Q: The target is an ArnR1-like winged helix-turn-helix domain-containing protein from Nitrososphaeraceae.

Target sequence: MGLFTKEELQRYGEKFLCGLYGQTGGSLDHSANSMEIFFKTISTGAYERPSYGYEATQAILRELESKGFVQTWNLDQEVRITSSGLDKCREICR

Starting nanobody, numbered sequentially along the chain: QVQLQESGGGLVQAGGSLRLSCAASGNISDNYAMGWYRQAPGKEREFVAAIFYGGFTFYADSVKGRFTISRDNAKNTVYLQMNSLKPEDTAVYYCASFRNNYWGQGTQVTVSS

A model of the two together, with the target as the first chain:
Amino acid sequence: MGLFTKEELQRYGEKFLCGLYGQTGGSLDHSANSMEIFFKTISTGAYERPSYGYEATQAILRELESKGFVQTWNLDQEVRITSSGLDKCREICR
Amino acid sequence: QVQLQESGGGLVQAGGSLRLSCAASGNISDNYAMGWYRQAPGKEREFVAAIFYGGFTFYADSVKGRFTISRDNAKNTVYLQMNSLKPEDTAVYYCASFRNNYWGQGTQVTVSS
């Protein structure tokens, strides 16, 4: 299946979304670097393979996109929060 | 296919400095994020530093303030400036492409007390 359990994916998705909110100030017009958000909010550890951060970021982005909380561009390198994502952040961030 | 070639390793006294280089061949645009890992004898490979295409950097706590990662996109090269080296920094240092899952061959850094 995927890199994460369903529970992990929800938890990491929420962390990622809140990190994106914090970095962009809740702007709907500012993109952030997807892997930067991942490394700042989720991962600080060692990994067996160098692609783990990219794979993990993609899994999280797909989860957040499926819920309508983010949009991505440039082969998942850029991400923006949507209005639905911002509403979700007001519920779960801070 | 991207190939990564590390250089700049060697023997240095504690407190000294080294600069590692990682030259990428092929299309570096596939190397969205690049970084450094290291592995000491008998230990697991550990993350050291990463740099993203936009210039954001991230460091393991053990090297913050001592190591600086940078990149020269025109030369397809990533650098790791290592200052205030300690014996515990002794390891083989590997360059990594995080998006394309490539390792370099590694370069030995040995820090003597």

A: None of these binders has been made or tested, so all structures and binding effects are predictions.

Q: What does S97D+N101F do in the first round?

A: Predicted affinity falls, and the starting design remains the template. In the binder's CDR3, S97 only grazes target P50, while N101 lies against target R49, P50 and S51 and hydrogen-bonds to S51. The variant has no reliable pose. Phenylalanine cannot make side-chain hydrogen bonds, a plausible cost, though the two swaps are not separated here.

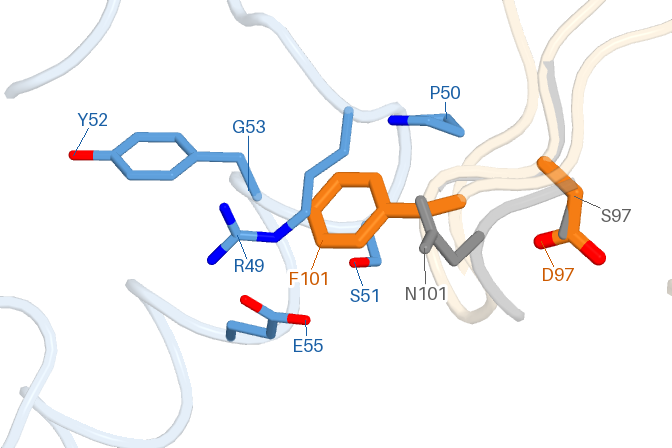
S97D+N101F laid onto the earlier pose near target R49, P50 and S51, with old side chains gray, new ones orange and target residues blue. Throughout, dashed lines are the polar contacts of just the one model drawn; the description keeps to bonds found in a majority of the models.

Q: What about F98L, also in CDR3?

A: Predicted affinity is about unchanged, so the template stays. Binder F98 rests on target M35 and P50 and shares a backbone hydrogen bond with S51, whereas leucine only brushes this patch. The pose shifts: binder F47 picks up target F39, while binder F52 loses it and binder F58 loses target T44. These changes may roughly cancel.

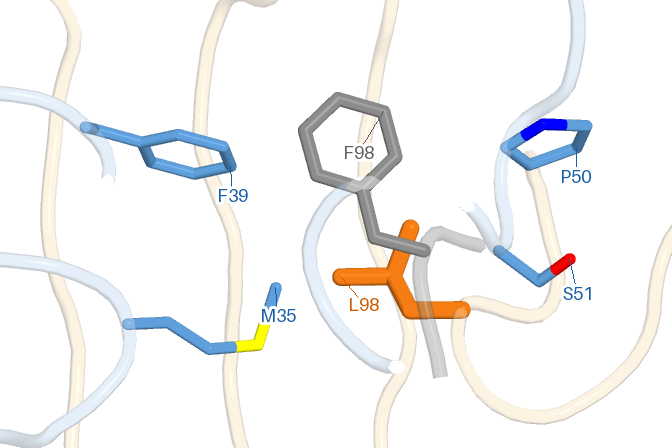
F98L beside target M35, F39, P50 and S51.

Q: And F52V, in CDR2?

A: It comes out level in the prediction and is not kept. Binder F52 covers the hydrophobic target residues M35 and F39. Valine is also hydrophobic but shorter, and with its pose uncertain, the contacts cannot explain the tie.

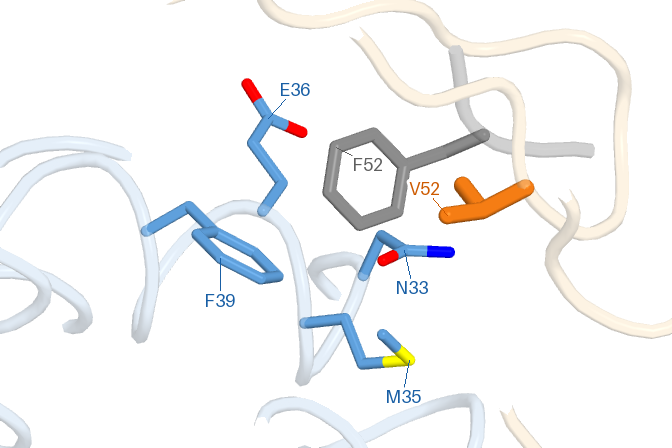
F52V with target N33, M35, E36 and F39.

Q: How does A96K fare?

A: It comes out behind in the prediction. Binder A96, at the base of CDR3, sits against target P50. No dependable pose emerges with lysine, but a long, charged side chain probably fits poorly where a methyl group meets a proline ring.

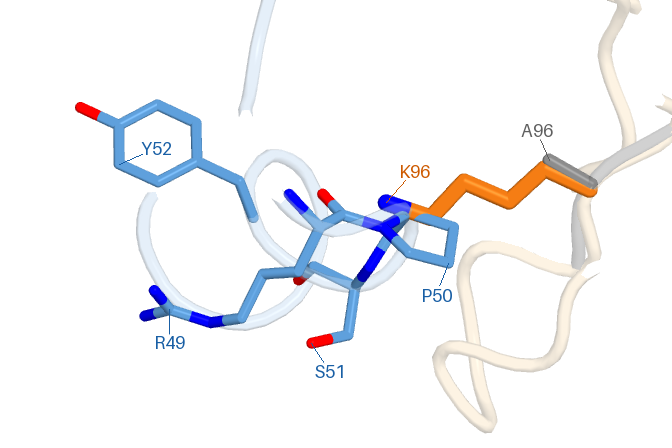
A96K laid onto the earlier pose near target R49, P50 and S51.

Q: What happens with F98H+R99Y+N101Y?

A: Predicted affinity drops. These swaps replace binder F98 on target M35 and P50, binder R99, which lies along and hydrogen-bonds to target Y54, and binder N101 at target S51. Much of the CDR3 contact surface changes at once, and the variant cannot be placed with confidence, so no single swap takes the blame.

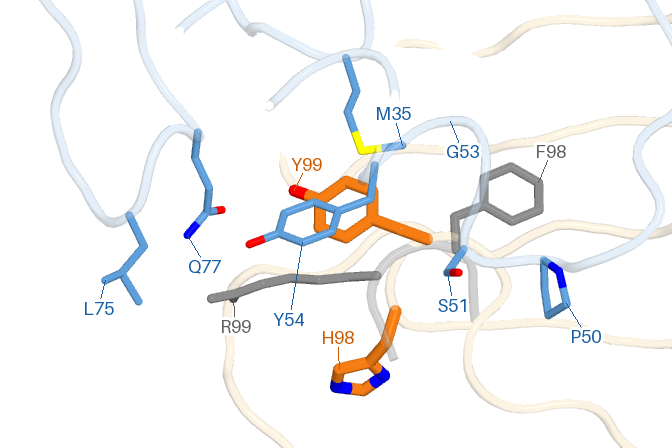
F98H and R99Y laid onto the earlier pose near target M35, P50, S51 and Y54.

Q: What does F52L give?

A: The prediction shows little change, and the template stands. Binder L52 keeps the contact with target M35 but not the one with F39. As with valine, this template seems to tolerate a smaller hydrophobic residue here.

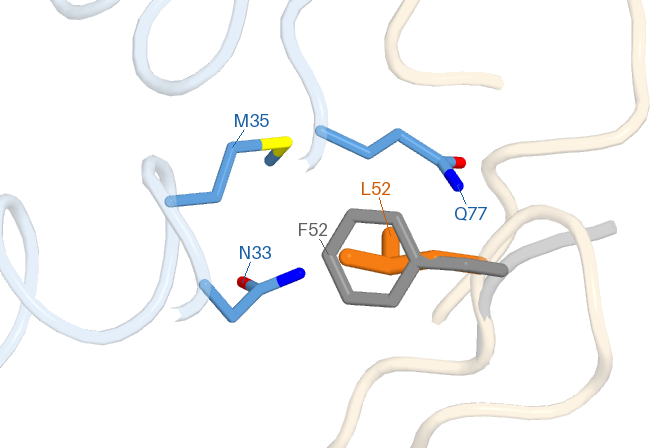
F52L near target N33, M35 and Q77, with the old binder laid onto the new pose.

Q: And A33V+F52L+R99D?

A: That set comes out behind in the prediction, with no trustworthy pose. F52L alone is neutral, which points toward the other swaps or the combination. Valine adds bulk where binder A33, in CDR1, meets target M35, and aspartate lacks the reach of binder R99 along target Y54.

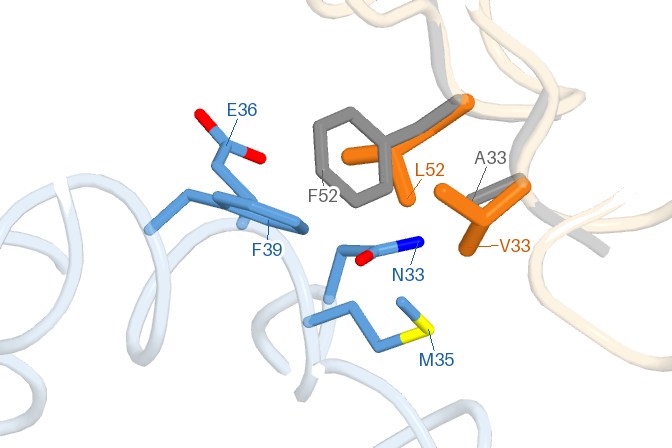
A33V and F52L laid onto the earlier pose near target N33, M35, E36 and F39.

Q: What does S97D do alone?

A: Predicted affinity holds about steady, and the swap is not kept. Binder S97 hardly meets target P50, so there may be little to lose, although the new pose is uncertain. This makes N101F the likelier cause of the first round's decline.

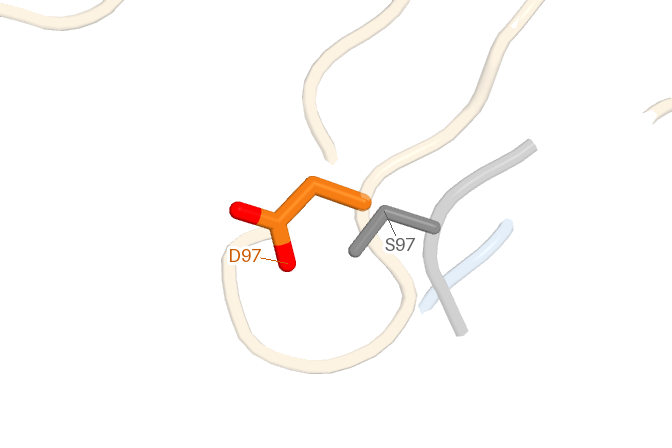
S97D, with no target residue close enough to be drawn.

Q: How about Y32F+F98L?

A: Predicted affinity rises, and this becomes the template. Binder Y32, in CDR1, lies against target M35 and Q77, but F32 makes no lasting contact. Binder L98 skims target P50, S51 and Y54, and binder F58 gains target K40. Since F98L alone is neutral, removing the tyrosine hydroxyl seems to matter, by itself or together with the leucine. The contacts do not show why.

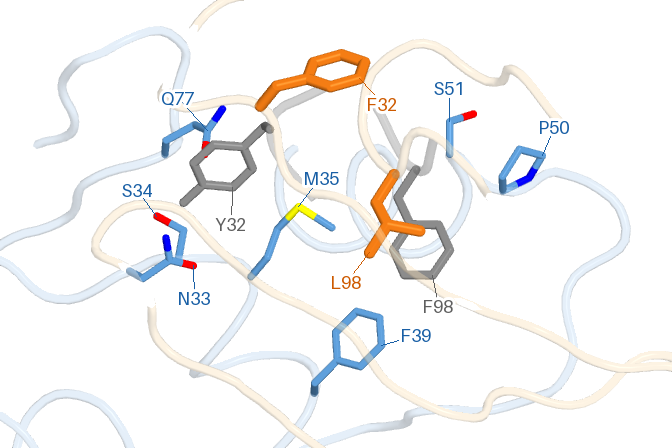
Y32F+F98L with target M35, F39, P50, S51 and Q77.

Q: On that template, what does A96G do?

A: It falls behind in the prediction. Binder A96 now touches target P50 only lightly, and the glycine variant has no settled pose. Glycine removes the methyl group and may loosen the base of the loop. With lysine also behind, the position seems to suit a small side chain that keeps the backbone steady.

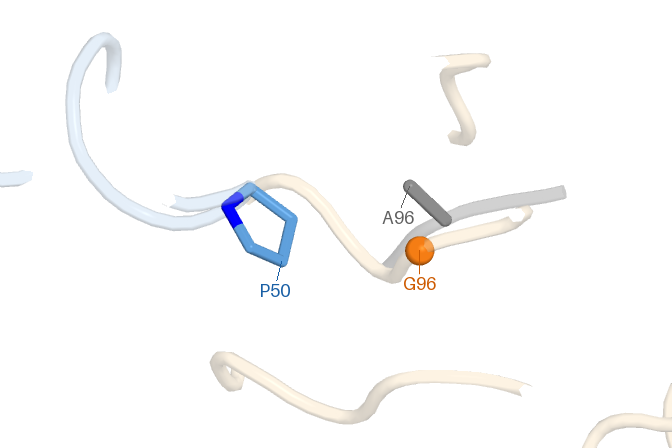
A96G next to target P50.

Q: And N101Y by itself?

A: Predicted affinity falls. Binder N101 is tucked against target R49, P50 and S51, and the tyrosine variant's placement is unresolved. Every variant with an aromatic ring here has lost ground, suggesting too little room beside this stretch of the target.

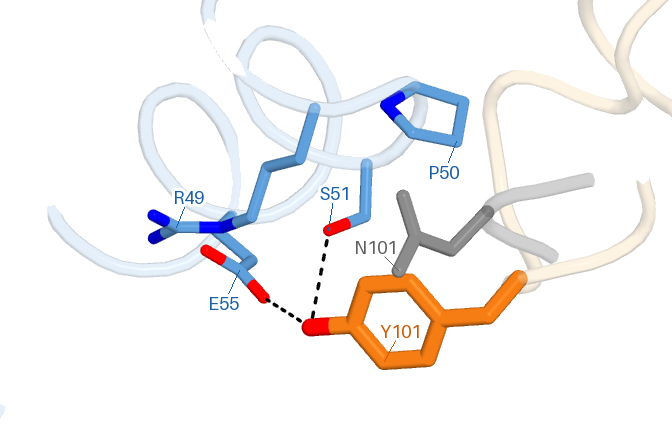
N101Y with target R49, P50, S51 and E55.

Q: What comes of F52K+Y102F?

A: Predicted affinity falls sharply, and no reliable pose is found. Binder Y102, in CDR3, only grazes target P50, whereas binder F52 covers target M35 and F39. Putting a charge on that hydrophobic patch is the likelier problem, given that valine and leucine were tolerated, but neither swap is tried alone.

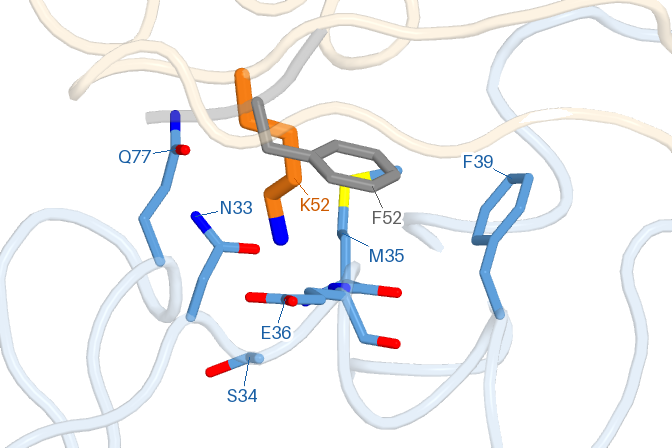
F52K laid onto the earlier pose near target M35, E36 and F39.

Q: What about G54R+F56V+N101S?

A: It comes out far ahead in the prediction and is the new template. In CDR2, binder G54 has no steady contact, but R54 forms a salt bridge with target E78. Binder V56 settles against target E36, which the larger phenylalanine only brushed. Binder S101 gives up target R49 but stays on P50 and S51, and it hydrogen-bonds to S51, as a small polar residue readily can.

Elsewhere, binder A33 gains contact with target M35, and the framework's Y37 hydrogen-bonds to the backbone of target T44. All three swaps look useful, but their shares of the gain are unknown.

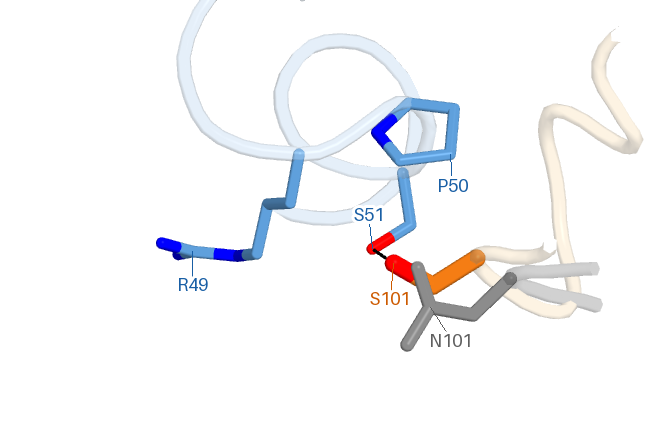
N101S with target R49, P50 and S51.

Q: How does F52L do in this setting?

A: This time it comes out behind in the prediction. Binder L52 touches the same target residues as F52: N33, M35, E36 and F39. Around it, binder A33 loses target M35, and binder Y37 loses target A46 and its bond to T44. New contacts, including a hydrogen bond from binder Y53 to target E78, apparently do not compensate. The ring may support this particular arrangement, so a swap that is neutral on one template can be costly on another.

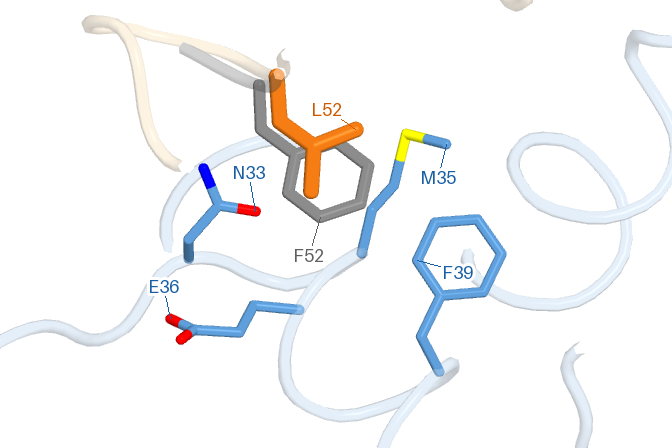
F52L against target N33, M35, E36 and F39.

Q: And A33L+F58I+R99W?

A: Predicted affinity drops steeply, and the pose is unresolved. Leucine enlarges binder A33 at target M35. Isoleucine removes the CDR2 ring of binder F58, which spans target F39, K40 and T44. Tryptophan replaces binder R99, which hydrogen-bonds to target Y54. Crowding and lost contacts could both contribute.

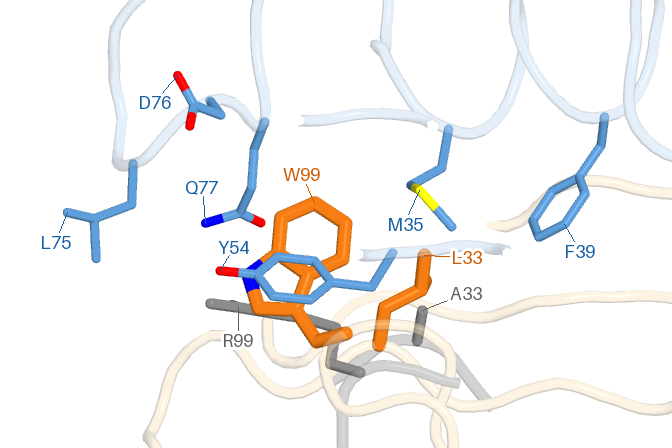
A33L and R99W laid onto the earlier pose near target M35, F39 and Y54.

Q: What does A33P do?

A: Predicted affinity rises, and the swap joins the template. Binder P33 rests on target M35 just as alanine does, so the contacts alone do not explain the gain. Proline is compact and may stiffen CDR1 in a useful shape, which valine and leucine would not do in the same way.

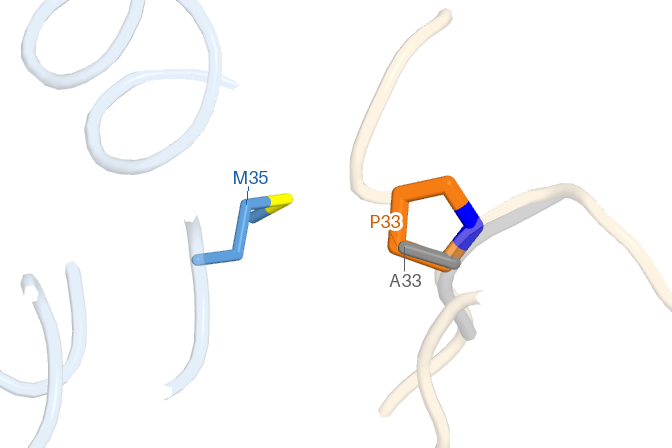
A33P against target M35.

Q: What is the result of S97E?

A: It comes out ahead in the prediction and is carried forward. Like serine, binder E97 merely grazes target P50, so no new contact accounts for it. Aspartate was neutral on an earlier template, so negative charge alone is a doubtful explanation; the longer side chain or the changed surroundings may matter.

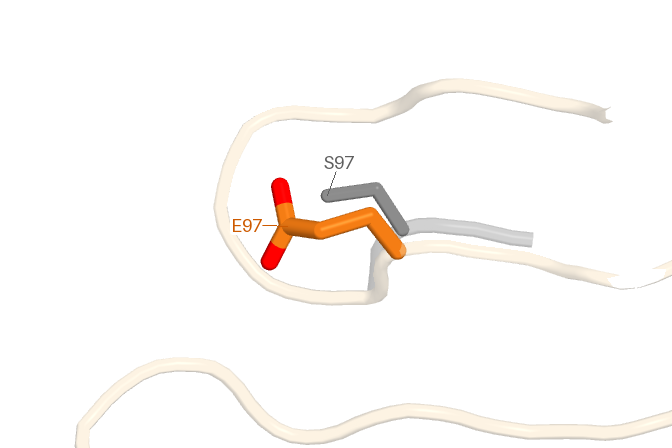
S97E, with no target residue near enough to be shown.

Q: And R99T?

A: Predicted affinity falls, and the template keeps arginine. Binder T99 still touches target Y54, and binder Y53 gains a hydrogen bond to target E78. However, binder N31 loses its hydrogen bond to target Q77, and binder V56 leaves target N33. The long arginine may help hold the whole binder in position.

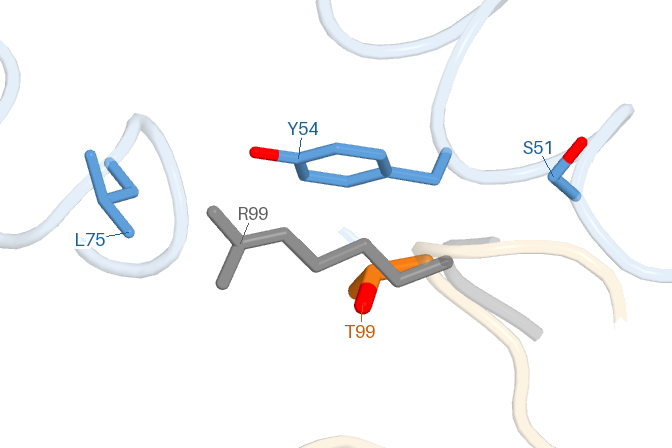
R99T near target S51, Y54 and L75.

Q: Which design is best overall?

A: The one carrying Y32F+A33P+G54R+F56V+S97E+F98L+N101S. It comes out far ahead of the start in the prediction, with a confidently modelled interface.

Final sequence: QVQLQESGGGLVQAGGSLRLSCAASGNISDNFPMGWYRQAPGKEREFVAAIFYRGVTFYADSVKGRFTISRDNAKNTVYLQMNSLKPEDTAVYYCAELRNSYWGQGTQVTVSS

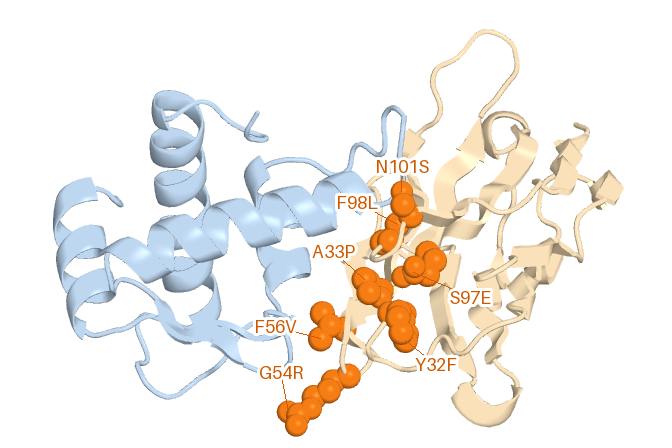
The whole final complex, with the target pale blue, the binder pale orange and side chains that differ from the start as orange spheres.

Q: What does this target want from a binder?

A: The predictions favor hydrophobic cover for target M35, F39 and P50. Compact binder P33 sits on M35, aromatic F52 spans M35 and F39, and L98 bridges M35 and P50. The binder's F47 and F58 rings cover target F39 and T44, and its W103 rests on target A46 and P50.

Around that core, they favor well-placed polar groups: binder R54 paired with target E78, small S101 bonded to target S51, long R99 along target Y54, and hydrogen bonds from binder N31 to target Q77 and from binder Y37 to the backbone of target T44. Binder V56 fits against target E36, though it, R54 and S101 are supported only as a group. Binder F32 and E97 accompany predicted gains without a clear contact to explain them.

The predictions disfavor aromatic rings at binder position 101, lysine or glycine at 96, threonine at 99 and, in the later arrangement, leucine at 52. On weaker evidence from combined swaps, they also argue against a charge at 52, branched side chains at 33 and loss of the ring at 58.